# Fitting a nanobody to an aromatic and acidic helical surface

A surface that sets aromatic rings beside a cluster of carboxylates poses a mixed chemical problem. Covering the rings can release water favorably, but covering the charges is costly unless the binder supplies polar partners. The target here, a bacterial four helix bundle protein, presents such a surface to a nanobody (VHH). All structures and outcomes below are computed predictions rather than measurements, and real binding may differ.

Target sequence: MEKNVKKELDTIKQMVLRWQKSYLGWARDDGGNDYLIEEFSEEISMYVSPLVRRLCENDFLTSFEHHEFMDSCYNQLNELHDLIKIKEAETKTKPKGIWA

Starting nanobody: QWQLVESGGGLVQAGGSLRLSCTASGFIIGRALSGWYRQTAGNEREWVAFILRRGRTGYADSVKGRFTISRDNAKNTVYLQMNSLKPEDTAVYYCAATDPDTNEESWGQGTPVTVSS

In silico complex, binder last:
Amino acid sequence: MEKNVKKELDTIKQMVLRWQKSYLGWARDDGGNDYLIEEFSEEISMYVSPLVRRLCENDFLTSFEHHEFMDSCYNQLNELHDLIKIKEAETKTKPKGIWA
Amino acid sequence: QWQLVESGGGLVQAGGSLRLSCTASGFIIGRALSGWYRQTAGNEREWVAFILRRGRTGYADSVKGRFTISRDNAKNTVYLQMNSLKPEDTAVYYCAATDPDTNEESWGQGTPVTVSS
């Protein structure tokens, strides 16, 4: 993998991490957050996947590197789901109205 | 600098309607997560509605079917249409936005809504 391609992938990875943080901040304390998960999944599939696929199609990534990078992005979605569940569990013992 | 300016609040009778506006300057509202919160005196701020970057919306159970959030990207504005208003909807309404690419957050100053019985 070329150094400039690795930097581009690292930039995309950091953007996905920033998305995760922002989506968590908008999560409801009382549940009903499936639409956030759906939106985050679509950001990955509709924005990130085409960019990384283009790198693979132009031989800047192997198929293995393409698959590994996409798996790492979708692991952030799974982590967001888990973080939302933690936030919901904490809220069951507190009044509604503030997400932090 | 990012700014959000709310307008459209006021006094209305129960059963009435209001439309709140939130106009952004210094950033593109269509690239943000945005929405509305409300707060009554002595209470914590309550989430009301949001609209996500791809246009998905969500609502608090207390306002479902009565309130509608929408966005006009050409005017850089998010709206909250509030119908069938009840006295318990009385609050200061705040617009909020988060840029998910940078995690920067902005709040408006608030617009008061009073619903009389």

Numbering is sequential along each chain and follows no antibody scheme. At the start, the nanobody's CDR1 loop lies by target Ser22, Tyr23 and Trp26. CDR2 faces target Tyr35 and the acidic Glu38, Glu39, Glu42 and Glu43, while CDR3 reaches target Arg18 and Trp19. Every mutation is in the nanobody, and each variant is built on and compared with the reference, meaning the best design so far.

## Around target Tyr35 and Trp26

The mutation p.Gly58Ser, in CDR2, is expected to help greatly, and this variant becomes the reference. Glycine only grazes target Tyr35, whereas serine rests against the ring and hydrogen bonds to target Arg28. Binder Arg54 also gains a salt bridge to target Glu43. A small side chain may both fill space and steady the backbone.

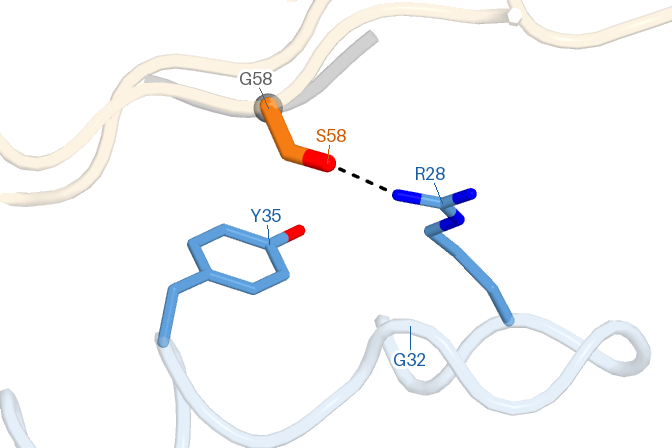
Binder p.Gly58Ser with target Arg28, Gly32 and Tyr35; close-ups show the old side chain in gray, the new in orange and target residues in blue. Here and below, any dashes link polar atoms that lie close in one sampled model; the text follows the consensus of the predictions, so the two can differ.

In CDR1, p.Ser34Glu is expected to hurt badly. The serine sits at the fringe of target Trp26, and with glutamate the nanobody cannot be placed reliably. A longer, charged side chain may be hard to accommodate there.

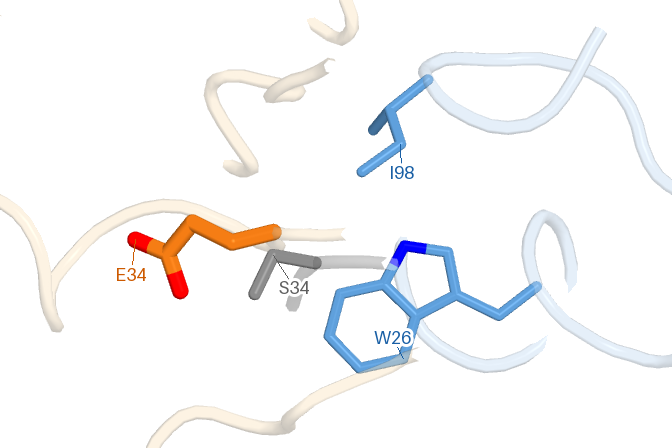
Binder p.Ser34Glu with target Trp26 and Ile98.

At the same position, p.Ser34Phe is also expected to hurt greatly. The ring makes no more contact with target Trp26 than serine does, and binder Arg54 loses its salt bridge to target Glu43. Since an acid and an aromatic both fare poorly, size is a likelier shared problem than charge.

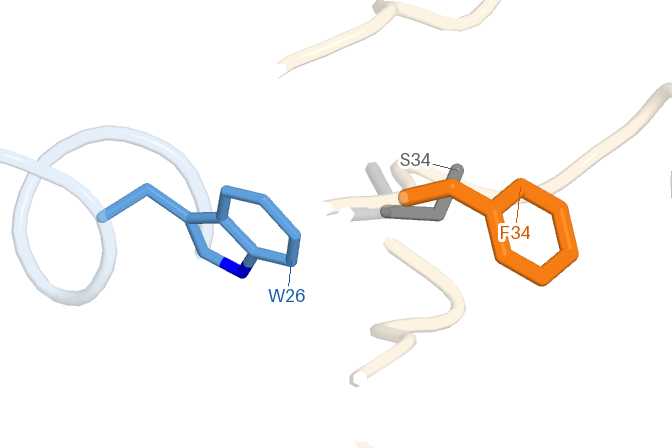
Binder p.Ser34Phe beside target Trp26.

One residue along, p.Gly35Phe is expected to hurt severely. The glycine just brushes target Trp26, and phenylalanine leaves no dependable model of the complex, perhaps because there is no room for a ring.

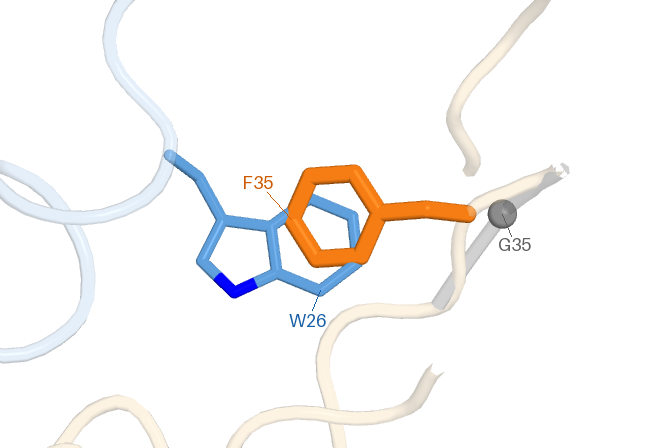
The p.Gly35Phe variant laid onto the reference pose, with target Trp26.

## Across the two helices

Turning to CDR3, p.Pro100His is expected to help and is carried forward. Proline only skims target Arg18, Trp19, Ser22 and Tyr23. Histidine settles against target Trp19, Ser22 and Tyr23 and hydrogen bonds to Ser22, Tyr23 and Glu43. A flat ring bearing polar nitrogens plausibly suits this meeting point of aromatics, hydroxyls and a carboxylate. Contacts shift in CDR2 as well, where binder Leu52 now reaches target Tyr23.

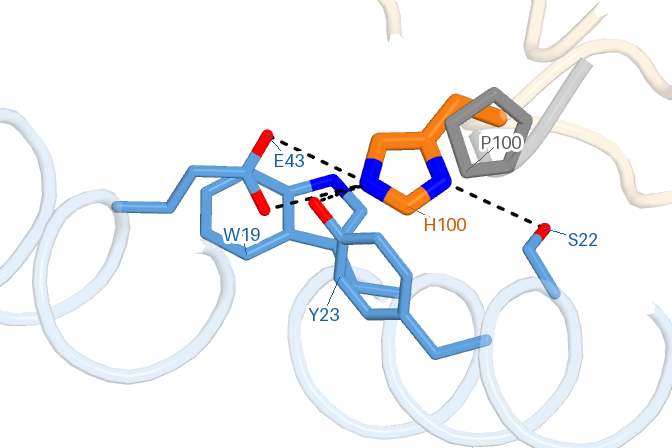
Binder p.Pro100His among target Trp19, Ser22, Tyr23 and Glu43.

Together, p.Phe50Asn and p.Arg53Tyr in CDR2 and p.Asn103Asp in CDR3 are expected to hurt greatly. Binder Asn50 adds a hydrogen bond to target Tyr35, but Tyr53 gives up arginine's salt bridge to target Glu43. Binder Asp103 pairs with target Lys21 while losing the hydrogen bonds to Ser22 and the Arg18 backbone, consistent with aspartate lacking an amide donor. No one mutation can be singled out.

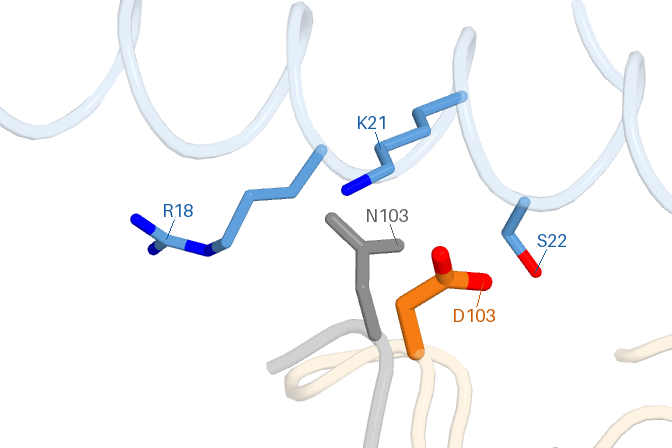
Binder p.Asn103Asp with target Arg18, Lys21 and Ser22.

Little difference is expected from p.Arg54Leu in CDR2, so the reference keeps arginine. Salt bridges to target Glu39 and Glu42 disappear, but leucine lies against target Glu39, Glu42, Glu43 and Tyr47, and its backbone hydrogen bonds to Glu39. Glutamates have hydrocarbon stems as well as charged tips, and packing on those stems may offset the lost ion pairs.

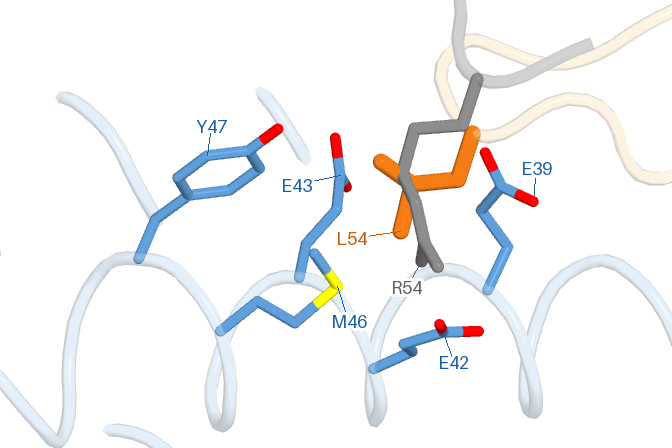
Binder p.Arg54Leu with target Glu39, Glu42, Glu43, Met46 and Tyr47.

The reversal p.Ser58Gly is expected to hurt sharply. In the current reference, serine touches target Tyr35 without its earlier hydrogen bond to Arg28, yet removing it leaves the complex uncertain. Its value may therefore lie in packing or backbone restraint more than in that bond.

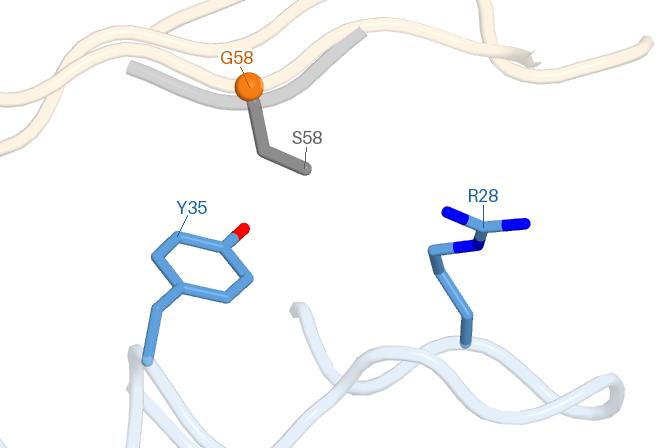
The p.Ser58Gly variant laid onto the reference pose, with target Arg28 and Tyr35.

A variant combining p.Ser34Leu, p.Leu52Phe and p.Ser58Ile is expected to hurt a great deal. In the reference, Leu52 of CDR2 nestles among target Tyr23, Tyr35, Leu36 and Glu39, and the two serines lie by target Trp26 and Tyr35. With all three enlarged, no trustworthy arrangement emerges. Crowding is plausible, though its source cannot be located.

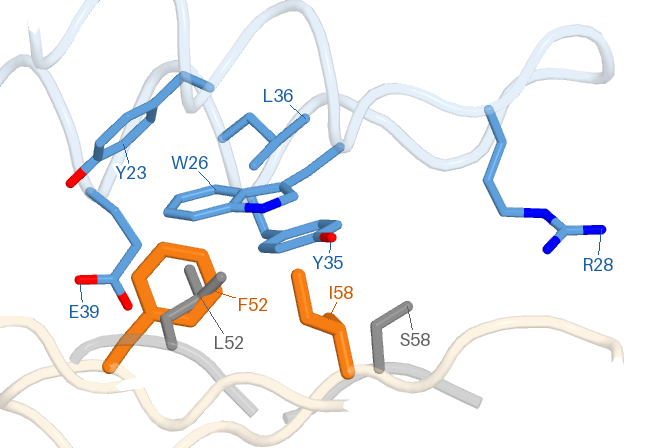
Binder p.Leu52Phe and p.Ser58Ile with target Tyr23, Trp26, Arg28, Tyr35, Leu36 and Glu39.

On its own, p.Asn103Gly is expected to hurt greatly. Asparagine leans on target Arg18 and Lys21 and hydrogen bonds to Ser22 and the Arg18 backbone, whereas glycine holds no lasting contact. The amide appears to fasten CDR3 to this helix.

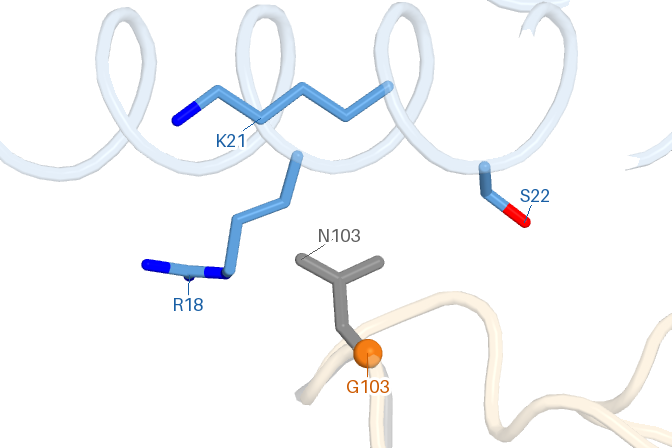
Binder p.Asn103Gly with target Arg18, Lys21 and Ser22.

Back in CDR2, p.Arg56Ser is expected to hurt badly. Arginine lies along target Tyr35, bonds to its backbone and forms salt bridges with target Glu38, Glu39 and Glu42. Serine offers only a hydrogen bond to Glu39. Reach and positive charge probably both matter here, in contrast to binder position 54, where the charge seems dispensable.

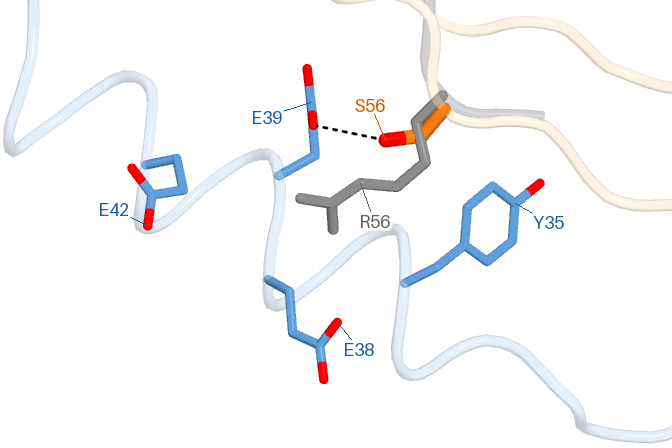
Binder p.Arg56Ser with target Tyr35, Glu38, Glu39 and Glu42.

## The target helix from Arg18 to Trp26

The set p.Gly35Ala, p.Asp99Ser and p.Asp101Glu, spanning CDR1 and CDR3, is expected to hurt severely. Beforehand, binder Gly35 and Asp99 have only marginal contact with target Trp26 and Ser22 respectively, while binder Asp101 hydrogen bonds to target Trp19 and, through its backbone, to Arg18. The variant has no reliable placement, so contacts cannot reveal which of these modest changes matters.

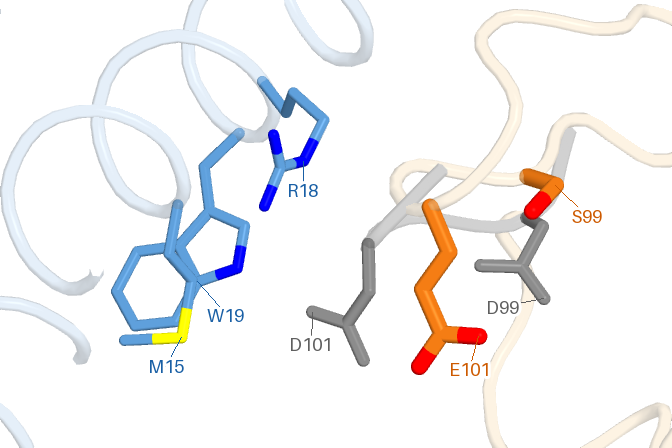
Binder p.Asp101Glu and p.Asp99Ser laid onto the reference pose, with target Met15, Arg18 and Trp19.

The CDR1 mutation p.Leu33Ile is expected to be about neutral and is not kept. Both isomers cover target Ser22, Tyr23 and Trp26, suggesting that either hydrophobic shape serves. Added contacts from binder Tyr37 and Ala96 to target Trp26 bring no evident advantage.

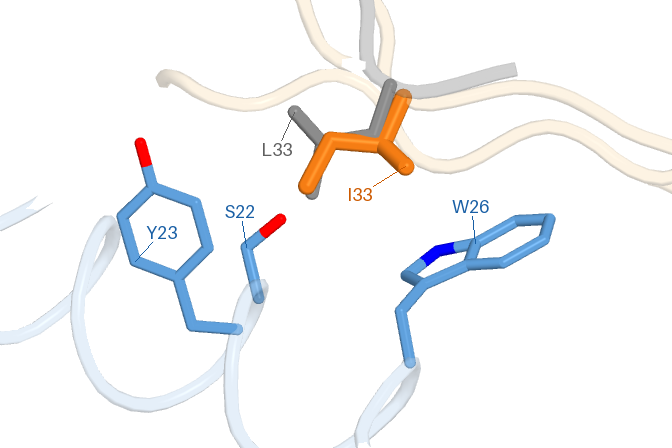
Binder p.Leu33Ile against target Ser22, Tyr23 and Trp26.

## CDR2 and the acidic helix

Made together, p.Phe50Asp, p.Arg54Leu and p.Thr57Ile are expected to help, and all three enter the reference. Binder Asp50 keeps phenylalanine's contact with target Trp26 and adds packing and a hydrogen bond with target Tyr35. Leucine again trades salt bridges for packing along the glutamates, and binder Ile57 just reaches target Tyr35, where threonine had no stable contact. Because p.Arg54Leu alone is neutral, the gain presumably involves one or both of its companions, which no variant tests singly.

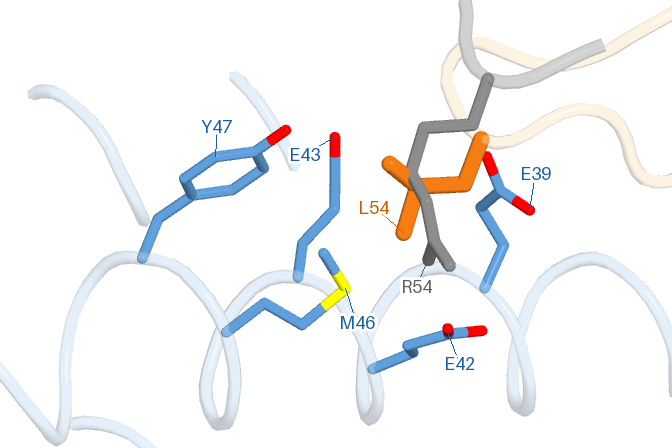
The p.Arg54Leu mutation of this variant, with target Glu39, Glu42, Glu43, Met46 and Tyr47.

Shortening that leucine with p.Leu54Ala is expected to hurt greatly. The backbone hydrogen bond to target Glu39 survives, but the packing against target Glu39, Glu42, Glu43 and Tyr47 is gone. This position apparently needs enough side chain to cover the helix, even when it carries no charge.

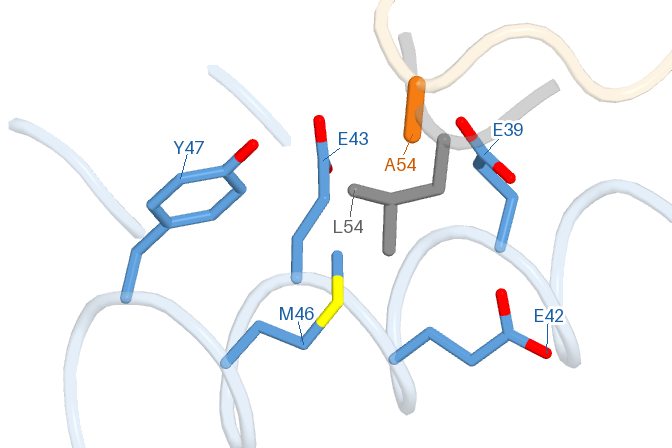
Binder p.Leu54Ala with target Glu39, Glu42, Glu43, Met46 and Tyr47.

## The aromatic patch and its borders

The combination of p.Ser34Ile, p.Gly35Pro and p.Thr102Ser is expected to hurt. Proline makes fuller contact with target Trp26 than glycine, but binder positions 34 and 102 lose their faint contacts with target Trp26 and Arg18. Binder Leu33 also leaves target Ser22 and Tyr23, and binder Thr98 loses its hydrogen bond to target Trp26. A distorted CDR1 could explain this, although the three effects cannot be separated.

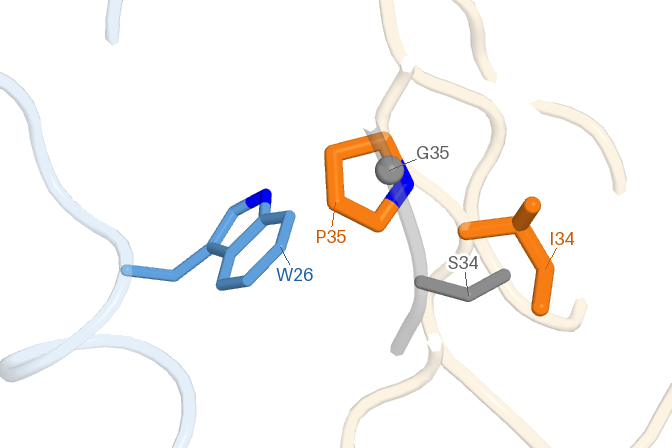
Binder p.Gly35Pro and p.Ser34Ile beside target Trp26.

In CDR3, p.His100Tyr is expected to hurt. Tyrosine still meets target Trp19 but loses histidine's packing on Tyr23 and its hydrogen bonds to target Ser22, Tyr23 and Glu43. Binder Asp101 and Asn103 also lose their bonds to target Arg18. An aromatic ring alone seems insufficient, with histidine's compact size and nitrogen placement the likely advantages.

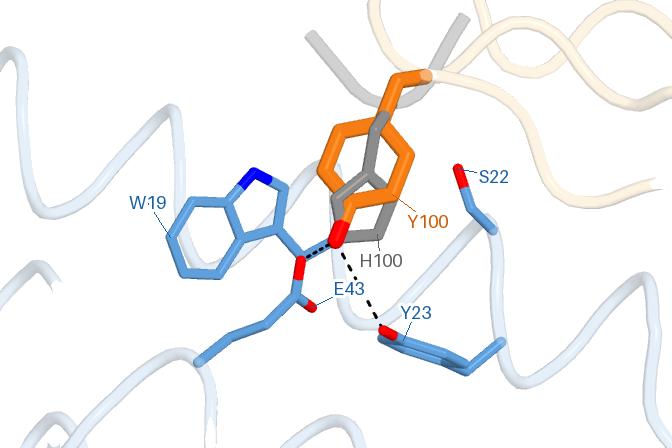
Binder p.His100Tyr among target Trp19, Ser22, Tyr23 and Glu43.

Next door, p.Asp101Tyr is expected neither to help nor to hurt appreciably, and aspartate stays. Both residues hydrogen bond to target Arg18 through their own backbone, which may be why such different side chains are interchangeable.

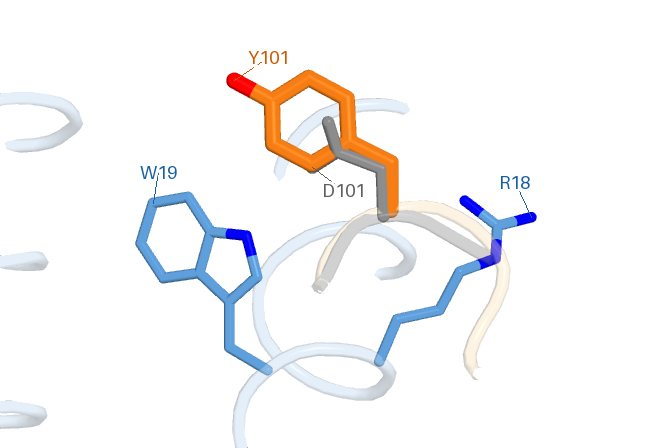
Binder p.Asp101Tyr with target Arg18 and Trp19.

A variant carrying p.Leu33Met, p.Leu54Tyr and p.Arg56His is expected to hurt greatly. Methionine drops leucine's contact with target Ser22, and tyrosine exchanges target Tyr47 for Met46. Histidine still touches target Glu38, Glu39 and Glu42 and hydrogen bonds to Glu39, but forms none of arginine's salt bridges. CDR3 also loses hydrogen bonds to target Trp26 and Arg18. The missing charge echoes p.Arg56Ser, though it cannot be given sole blame.

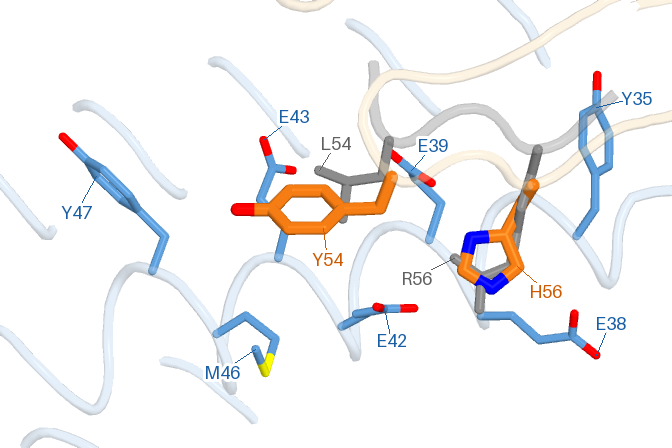
Binder p.Leu54Tyr and p.Arg56His with target Tyr35, Glu38, Glu39, Glu42, Glu43, Met46 and Tyr47.

## The whole interface

The best design overall carries p.Phe50Asp, p.Arg54Leu, p.Thr57Ile, p.Gly58Ser and p.Pro100His. Together these mutations are expected to help greatly relative to the start, and the interface is modelled with confidence.

Final nanobody: QWQLVESGGGLVQAGGSLRLSCTASGFIIGRALSGWYRQTAGNEREWVADILRLGRISYADSVKGRFTISRDNAKNTVYLQMNSLKPEDTAVYYCAATDHDTNEESWGQGTPVTVSS

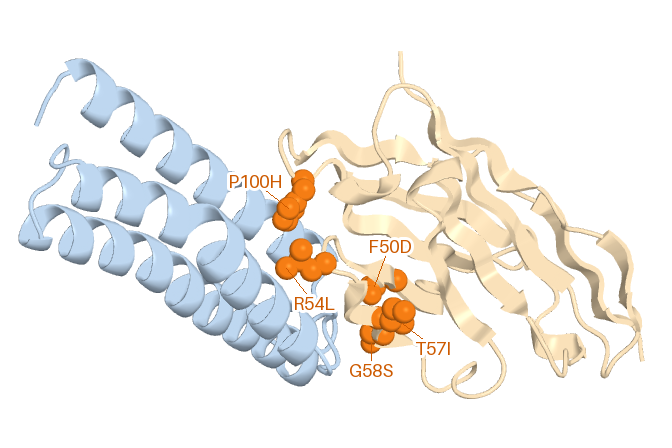
The final complex, with the target in pale blue, the binder in pale orange and side chains that differ from the start as orange spheres.

Along the acidic helix, the predictions favor a long, positive side chain at binder position 56, where arginine pairs with target Glu38, Glu39 and Glu42. At binder position 54 they favor enough bulk to cover the helix, supplied by leucine or arginine. Around target Tyr35, they favor a small serine at binder position 58. Binder Asp50, Leu52, Arg53 and Ile57 belong to the preferred CDR2, but their individual worth is untested.

On the other helix, the predictions favor a branched hydrophobic residue at binder position 33 over target Tyr23 and Trp26, along with well-placed hydrogen bonding groups: histidine at binder position 100 and asparagine at 103. Binder position 101 accepts either aspartate or tyrosine.

They disfavor cutting back the side chains at binder positions 54, 56, 58 and 103, and enlarging binder Ser34 or Gly35. Those two residues make little contact with the target, but in these models a sparse contact does not mean there is room to fill.